The target is a response regulator from Mucilaginibacter, possibly just one domain of the full protein. Its site is a mostly helical surface where hydrophobic side chains lie between acidic residues and a neighbouring loop.

Target sequence: MKMNKNILIVDDDSDMVELICLILEEEGYNTWTLTSGEVIEKTMQTFKPDLILMDVMLADLDGRELCRKLKESADTNHIPVILISGSHELNLPDEGLGAPDGFIHKPFDINTLVQKVGNRLAA

We start from this 64-residue minibinder: SVKNYSKEEKQKIVSEAIDIFREKRKKGTVDFESLIELVKLMNEFREEPKLYEALKSIFKELLR

Predicted starting complex, target first:
């Protein structure tokens, strides 16, 4: 039972956001969505998620840089961040301080998404 | 865009989509692209609550 876990989804592709929300809601998670990285800090003032799923290629920001900022702040550095990247974003995983807690490549298998989210929430 | 279709045409589009996705489920051929196609269709019908919920119900069937 995954009650009371809140997942913030940040992706400017509304179809992808809807797909991820539907998958995670069937698993019993609560989801919130943003289509822009600019508002994430303001959103975090009123809503503290248990995990963030964030697209690397946001229209307004690089999701990897936003992840680094979240990891540098004492208010948010404890929140797991999983980055989602498309096949055209063939980058090596960022390592060290500010690195994400995981990666998911699009297209993804549903079980892979669910497993990675569940593993980070259990850690 | 589905906004230009009659009520009868919208119902037919949704009914045919449901048949297609149930057949994919039976054959075990549901993949990432199938789910994205269904989500796109759901978004086209967001202002049609009964049709949207019918498509959402099929989506949940595909996850099982």
């Amino acid at each position: 039972m995954k009650m009371n876990k809140n997942i913030l989804i940040v992706d400017d592709d509304s179809d992808m956001v809807e797909l991820i929300c539907l998958i995670l809601e069937e698993e019993g998670y609560n989801t919130w969505t943003l289509t822009s990285g600019e508002v994430i800090e303001k959103t975090m003032q009123t809503f503290k998620p248990d995990l963030i799923l964030m697209d690397v290629m946001l229209a307004d920001l690089d999701g990897r840089e936003l992840c680094r900022k979240l990891k540098e702040s004492a208010d948010t550095n404890h929140i797991p961040v999983i980055l989602i990247s498309g096949s055209h974003e063939l980058n090596l995983p960022d390592e060290g301080l500010g690195a994400p807690d995981g990666f998911i490549h699009k297209p993804f298998d549903i079980n892979t998404l669910v497993q990675k989210v569940g593993n980070r929430l259990a850690a | 865009s589905v906004k230009n279709y009659s009520k009868e045409e919208k119902q037919k589009i949704v009914s045919e989509a449901i048949d297609i996705f149930r057949e994919k489920r039976k054959k075990g051929t549901v993949d990432f692209e199938s789910l994205i196609e269904l989500v796109k269709l759901m978004n086209e019908f967001r202002e049609e609550p009964k049709l949207y919920e019918a498509l959402k119900s099929i989506f949940k069937e595909l996850l099982r």

On the target, Met16, Leu19, Leu22, Ile23 and Ile110 form the hydrophobic patch, extended by Pro107 and Phe108 in the loop and bordered by Asp15, Glu18 and Glu26. The binder meets them mainly with its second and third helices. All the structures and binding effects we discuss are computed, so experiments might tell a different story.

## Variant 1: M42H and F59V

We begin with M42H and F59V, and predicted affinity decreases sharply. In the starting binder, Met42 on helix 2 and Phe59 on helix 3 both rest against target Leu22, and the ring also reaches target Leu19. The variant cannot be placed reliably on the target. A polar histidine and a short valine probably cover these leucines poorly, though we cannot separate their effects.

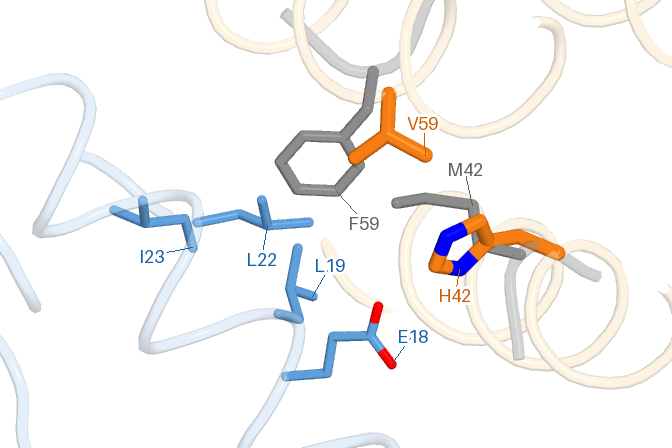
Binder edits M42H and F59V, with old side chains in gray, new ones in orange, and target Glu18, Leu19, Leu22 and Ile23 in blue. In every panel, a dashed line is a polar contact in that particular model; the description keeps to bonds found in a majority of the models.

## Variant 2: Y52D and F59Y

Y52D with F59Y gives a far poorer predicted binder than the start. On binder helix 3, Tyr52 originally hydrogen-bonds to target Glu18, while Phe59 covers the target leucines. With no dependable structure for the variant, we can only infer that aspartate repels the glutamate, or that the new hydroxyl sits badly on a nonpolar surface.

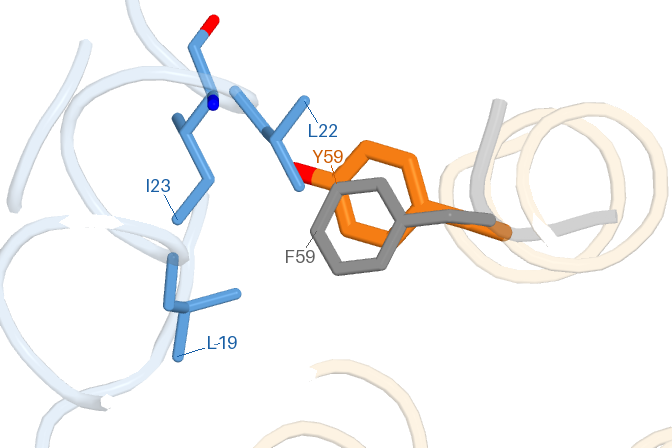
Binder edit F59Y beside target Leu19, Leu22 and Ile23.

## Variant 3: L35N and R64K

The predicted effect of L35N and R64K is strongly negative. Binder Leu35, on helix 2, nestles against target Leu19 and Ile110, whereas asparagine only grazes them, and binder Phe32 loses that leucine too. At the binder's tail, lysine fails to keep Arg64's salt bridge to target Glu26. A polar amide among hydrophobic neighbours is a plausible cause of the decrease.

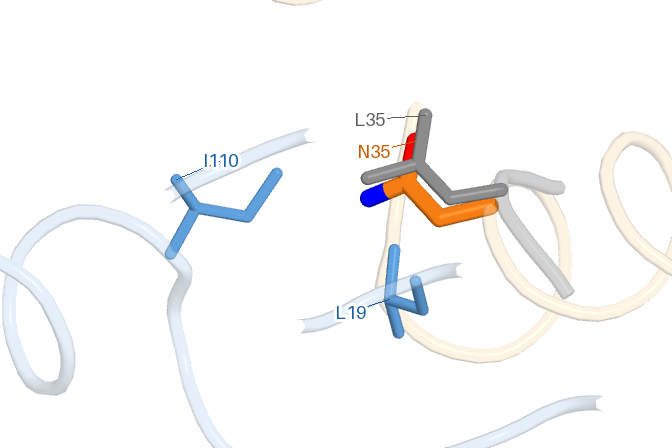
Binder edit L35N with target Leu19 and Ile110.

## Variant 4: F32Y and F59N

Next come F32Y and F59N, and predicted affinity decreases steeply. Binder Phe32, on helix 2, normally lies against target Met16, Leu19, Pro107 and Phe108. Tyrosine preserves that ring, while asparagine at binder position 59 removes the ring covering target Leu19 and Leu22. The latter looks more disruptive, but there is no trustworthy bound structure to check.

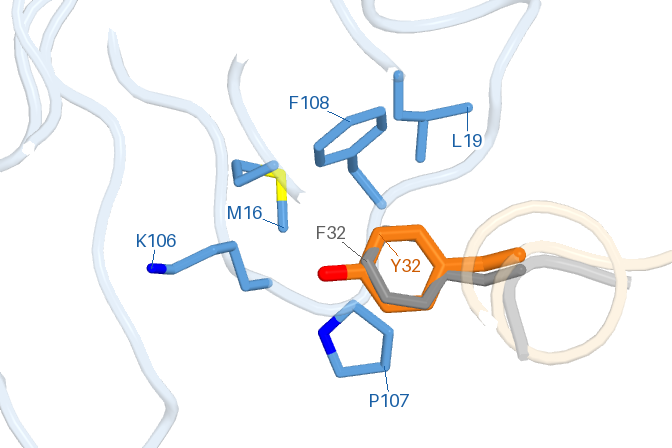
Binder edit F32Y among target Met16, Leu19, Lys106, Pro107 and Phe108.

## Variant 5: F32Y and E33F

Pairing F32Y with E33F makes a better predicted binder. Binder Tyr32 keeps the same partners as phenylalanine. Next door, binder Glu33 has no stable contact, but its replacement leans on target Pro107. Aromatic rings stack well on proline, which may explain the gain, although neither edit is tested alone. The result also points to F59N as the likely problem in the previous variant. We carry F32Y and E33F forward as the best design so far.

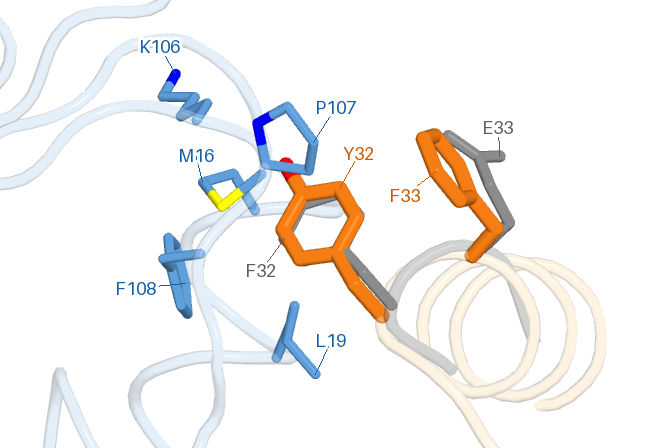
Binder edits F32Y and E33F near target Met16, Leu19 and the loop around Pro107.

## Variant 6: F33L and L35V

With F33L and L35V, the predicted effect is large and negative. In the best design so far, binder Phe33 meets target Pro107, and binder Leu35 meets target Leu19 and Ile110. Both replacements remain hydrophobic, yet no convincing complex emerges. Since both are smaller, reach and shape may matter here as well as greasiness.

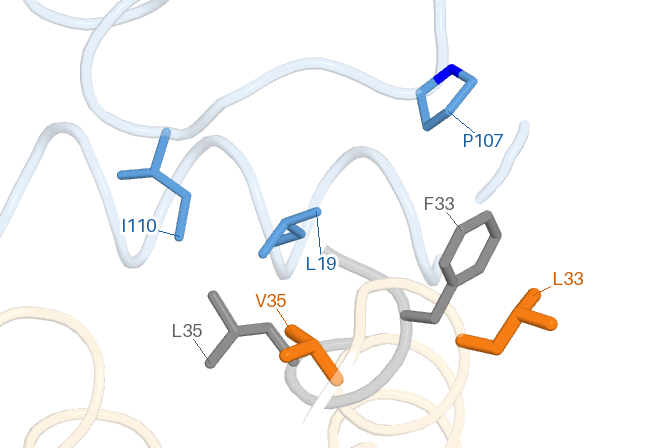
Binder edits F33L and L35V with target Leu19, Pro107 and Ile110.

## Variant 7: Y52V and F59Y

Y52V and F59Y together decrease predicted affinity greatly. Valine cannot make binder Tyr52's hydrogen bond to target Glu18. Binder Tyr59 holds on to target Leu22 but loses Leu19, and binder Leu63 comes away from target Ile23 and Glu26. These losses suggest that helix 3 sits less snugly along its length, and either edit could be responsible.

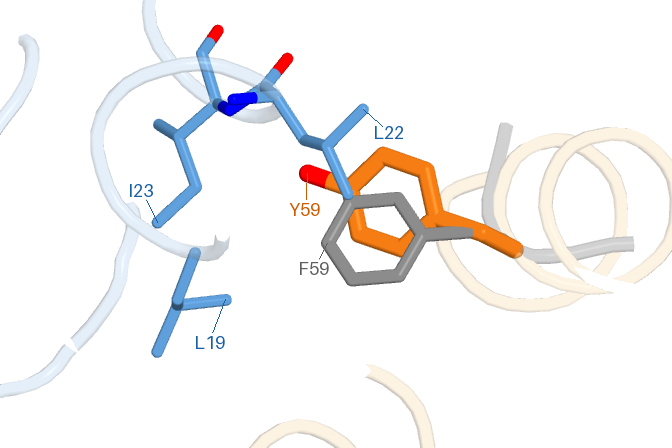
Binder edit F59Y alongside target Leu19, Leu22 and Ile23.

## Variant 8: I36M and A54E

When we combine I36M and A54E, predicted affinity increases. Binder Ile36, on helix 2, touches only target Leu19, while the longer, flexible methionine also reaches target Asp15 and Met16. Meanwhile, binder Leu35 gives up its contact with that leucine. Position 54 on helix 3 has no lasting contact before or after, so methionine's wider coverage is the likelier explanation, though unproven. Both edits join the best design so far.

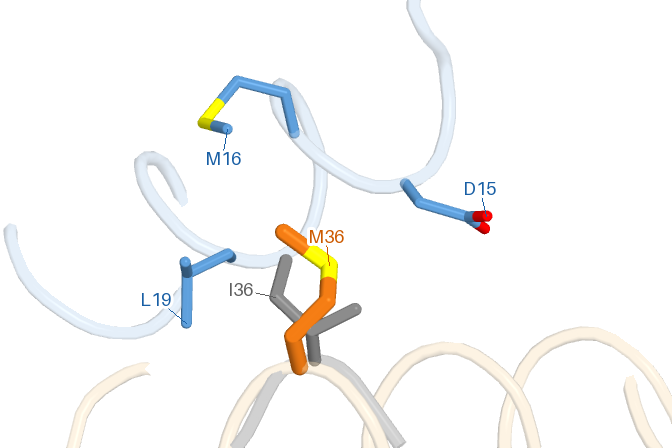
Binder edit I36M beside target Asp15, Met16 and Leu19.

## Variant 9: M42Y and R46G

The variant carrying M42Y and R46G is a much poorer predicted binder. Binder position 42 leaves target Leu22 to touch and hydrogen-bond with target Glu18. Glycine in the binder's loop removes Arg46's salt bridge to that glutamate. Binder Tyr52 also loses its hydrogen bond there, and binder Lys56 parts from target Leu22. The new bond apparently cannot repay the lost packing and polar interactions.

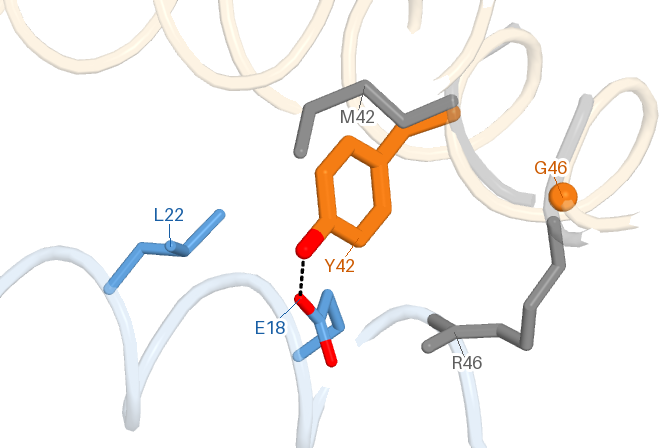
Binder edits M42Y and R46G with target Glu18 and Leu22.

## Variant 10: V39A and R64K

V39A and R64K leave predicted affinity about the same. Binder Val39, on helix 2, sits against target Asp15, Glu18 and Leu19, and alanine keeps the latter two. Binder Asn43 gains contact with target Glu18 and a hydrogen bond to the backbone of target Ser14, perhaps compensating. The tail's salt bridge to target Glu26 disappears again, suggesting that it is dispensable and that L35N drives the loss in variant 3. Neither edit is kept.

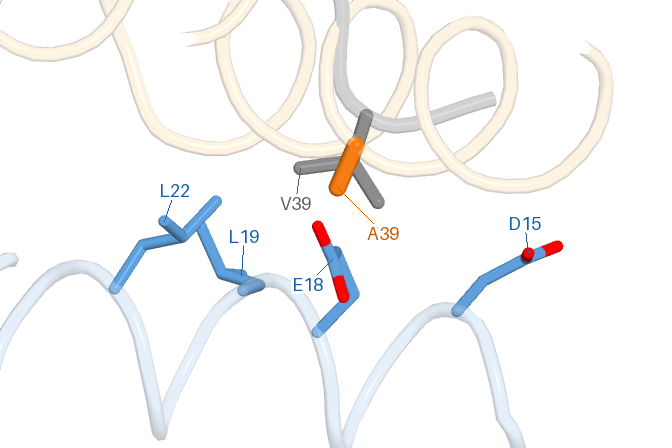
Binder edit V39A among target Asp15, Glu18, Leu19 and Leu22.

## Variant 11: V39K and F59K

For V39K with F59K, the predicted effect is severely negative. Binder Val39 lies over target Leu19 and its acidic neighbours, and binder Phe59 by now spans target Leu19, Leu22 and Ile23. The variant has no reliable bound arrangement. Despite the nearby acids, these lysines would probably bury charge against hydrophobic side chains, at the cost of shedding water.

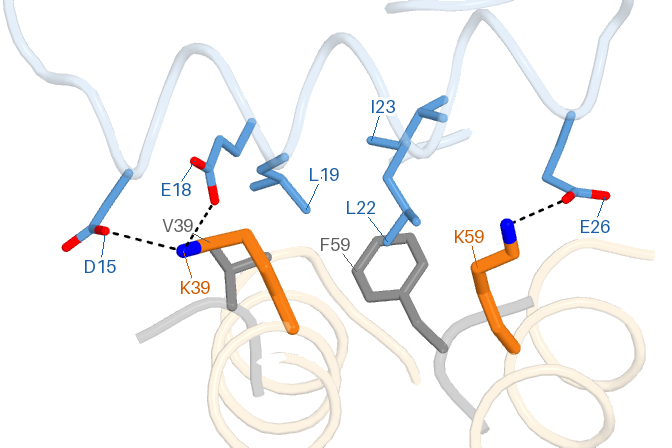
Binder edits V39K and F59K facing target Asp15, Glu18, Leu19, Leu22, Ile23 and Glu26.

## Variant 12: V39M and M42I

V39M plus M42I yields a poorer predicted binder. Binder Met39 keeps valine's partners and extends to target Leu22, but binder Ile42 and Lys56 both lack their former contact with that leucine. Target Leu19 regains binder Leu35 while losing binder Tyr32. Moving bulk along helix 2 seems to reshuffle the packing into a less favorable fit.

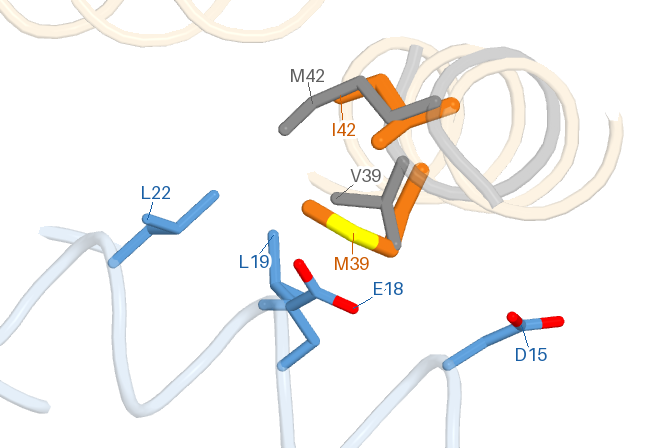
Binder edits V39M and M42I near target Asp15, Glu18, Leu19 and Leu22.

## Variant 13: M36K and N43R

With M36K and N43R, predicted affinity is essentially unchanged. Binder Lys36 forms a salt bridge with target Asp13 but lacks methionine's contact with target Leu19. On helix 2, Asn43's hydrogen bond to target Asp15 gives way to arginine salt bridges with target Asp15 and Glu18, while binder Arg46 loses its own bridge. Gains and losses may cancel, and the best design so far stays as it is.

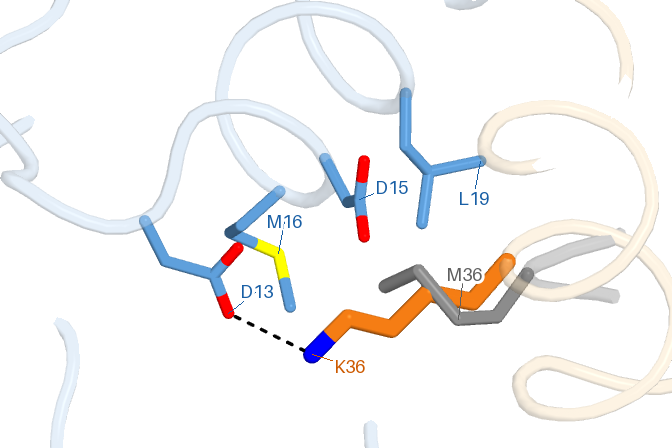
Binder edit M36K with target Asp13, Asp15, Met16 and Leu19.

## Variant 14: Y32M and V39N

After Y32M and V39N, predicted affinity decreases by a wide margin. The first edit removes the binder ring lying against target Met16, Leu19, Pro107 and Phe108. The second puts a polar amide where valine helps cover target Leu19. Either could weaken the hydrophobic centre, but the modelled complex is too uncertain to tell us which.

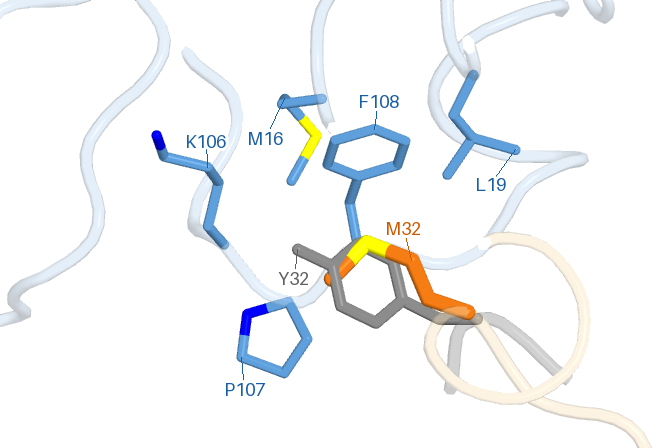
Binder edit Y32M beside target Met16, Leu19, Lys106, Pro107 and Phe108.

## Variant 15: V39A and K56E

The predicted effect of V39A with K56E is roughly neutral. Alanine again lets go of target Asp15 as binder Asn43 engages target Ser14 and Glu18, and binder Tyr52 adds packing against that glutamate. On helix 3, Lys56 rests on target Leu22, which its replacement only brushes. That contact appears expendable in this setting. We carry neither edit forward.

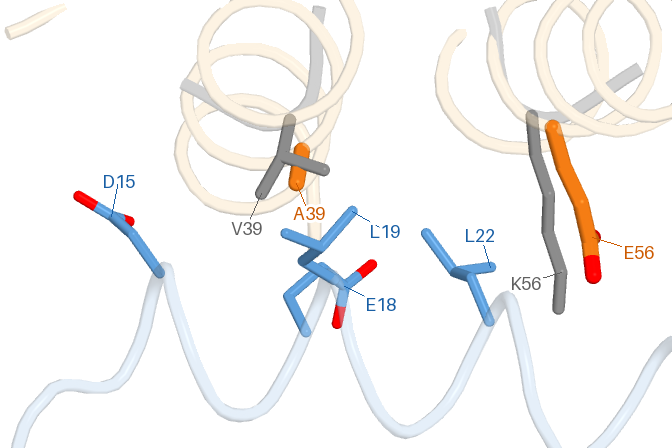
Binder edits V39A and K56E with target Asp15, Glu18, Leu19 and Leu22.

## Variant 16: N43R and S57E

N43R together with S57E increases predicted affinity. Where binder Asn43 hydrogen-bonds to target Asp15, arginine lies along target Ser14, Asp15 and Glu18 and forms salt bridges with both acids. Binder Arg46 again loses its bridge. Position 57 on helix 3 makes no persistent contact in either form, though an indirect contribution is possible. Unlike variant 13, this design retains binder Met36, which may let the arginine's benefit show. Both edits are kept.

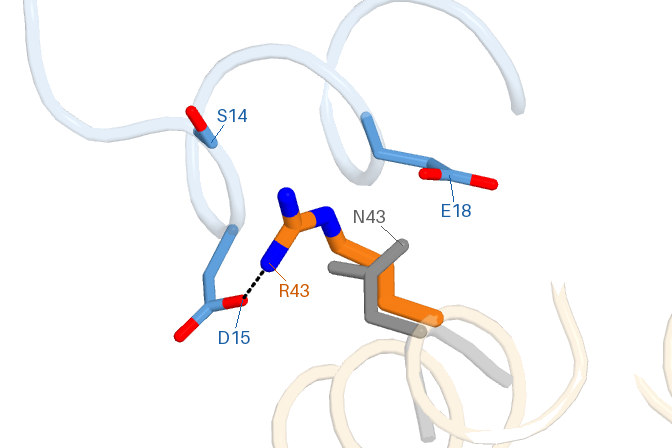
Binder edit N43R beside target Ser14, Asp15 and Glu18.

## What this target wants

The best design overall is variant 16, carrying F32Y, E33F, I36M, N43R, A54E and S57E. It is a far better predicted binder than the start, and its interface is modelled with confidence.

Final sequence: SVKNYSKEEKQKIVSEAIDIFREKRKKGTVDYFSLMELVKLMREFREEPKLYEELKEIFKELLR

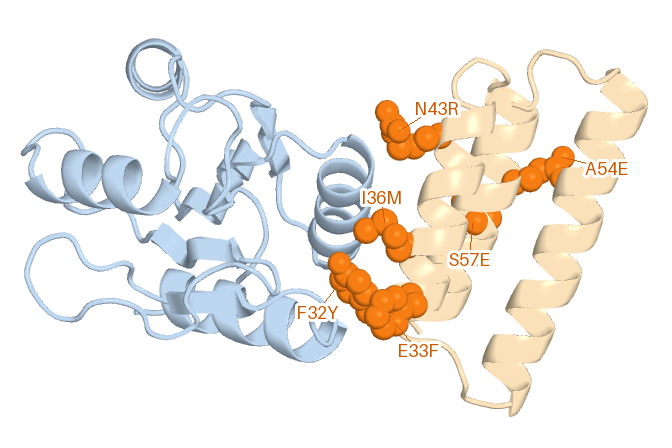
The whole final complex, with the target in pale blue, the binder in pale orange and side chains that differ from the start as orange spheres.

The predictions favor a binder that covers the hydrophobic patch with well-fitted side chains. Toward the target's loop, that means aromatic rings at binder positions 32 and 33, with Leu35 against target Ile110. Along the target's helix, it means binder Met36 over target Met16 and Leu19, a small nonpolar residue at binder position 39, and binder Met42 and Phe59 around target Leu22. Every variant replacing Phe59 fares far worse, although each also carries another edit.

At the acidic edge, the predictions favor binder Arg43 bridging target Asp15 and Glu18, with binder Tyr52 hydrogen-bonding to the latter. Binder positions 56 and 64 appear more forgiving. Since edits come in pairs, the cautions are inferences: avoid polar or charged side chains at binder positions 35, 39 and 59, avoid shrinking the aromatic contacts, and avoid trading away packing on the target's leucines for a new polar bond.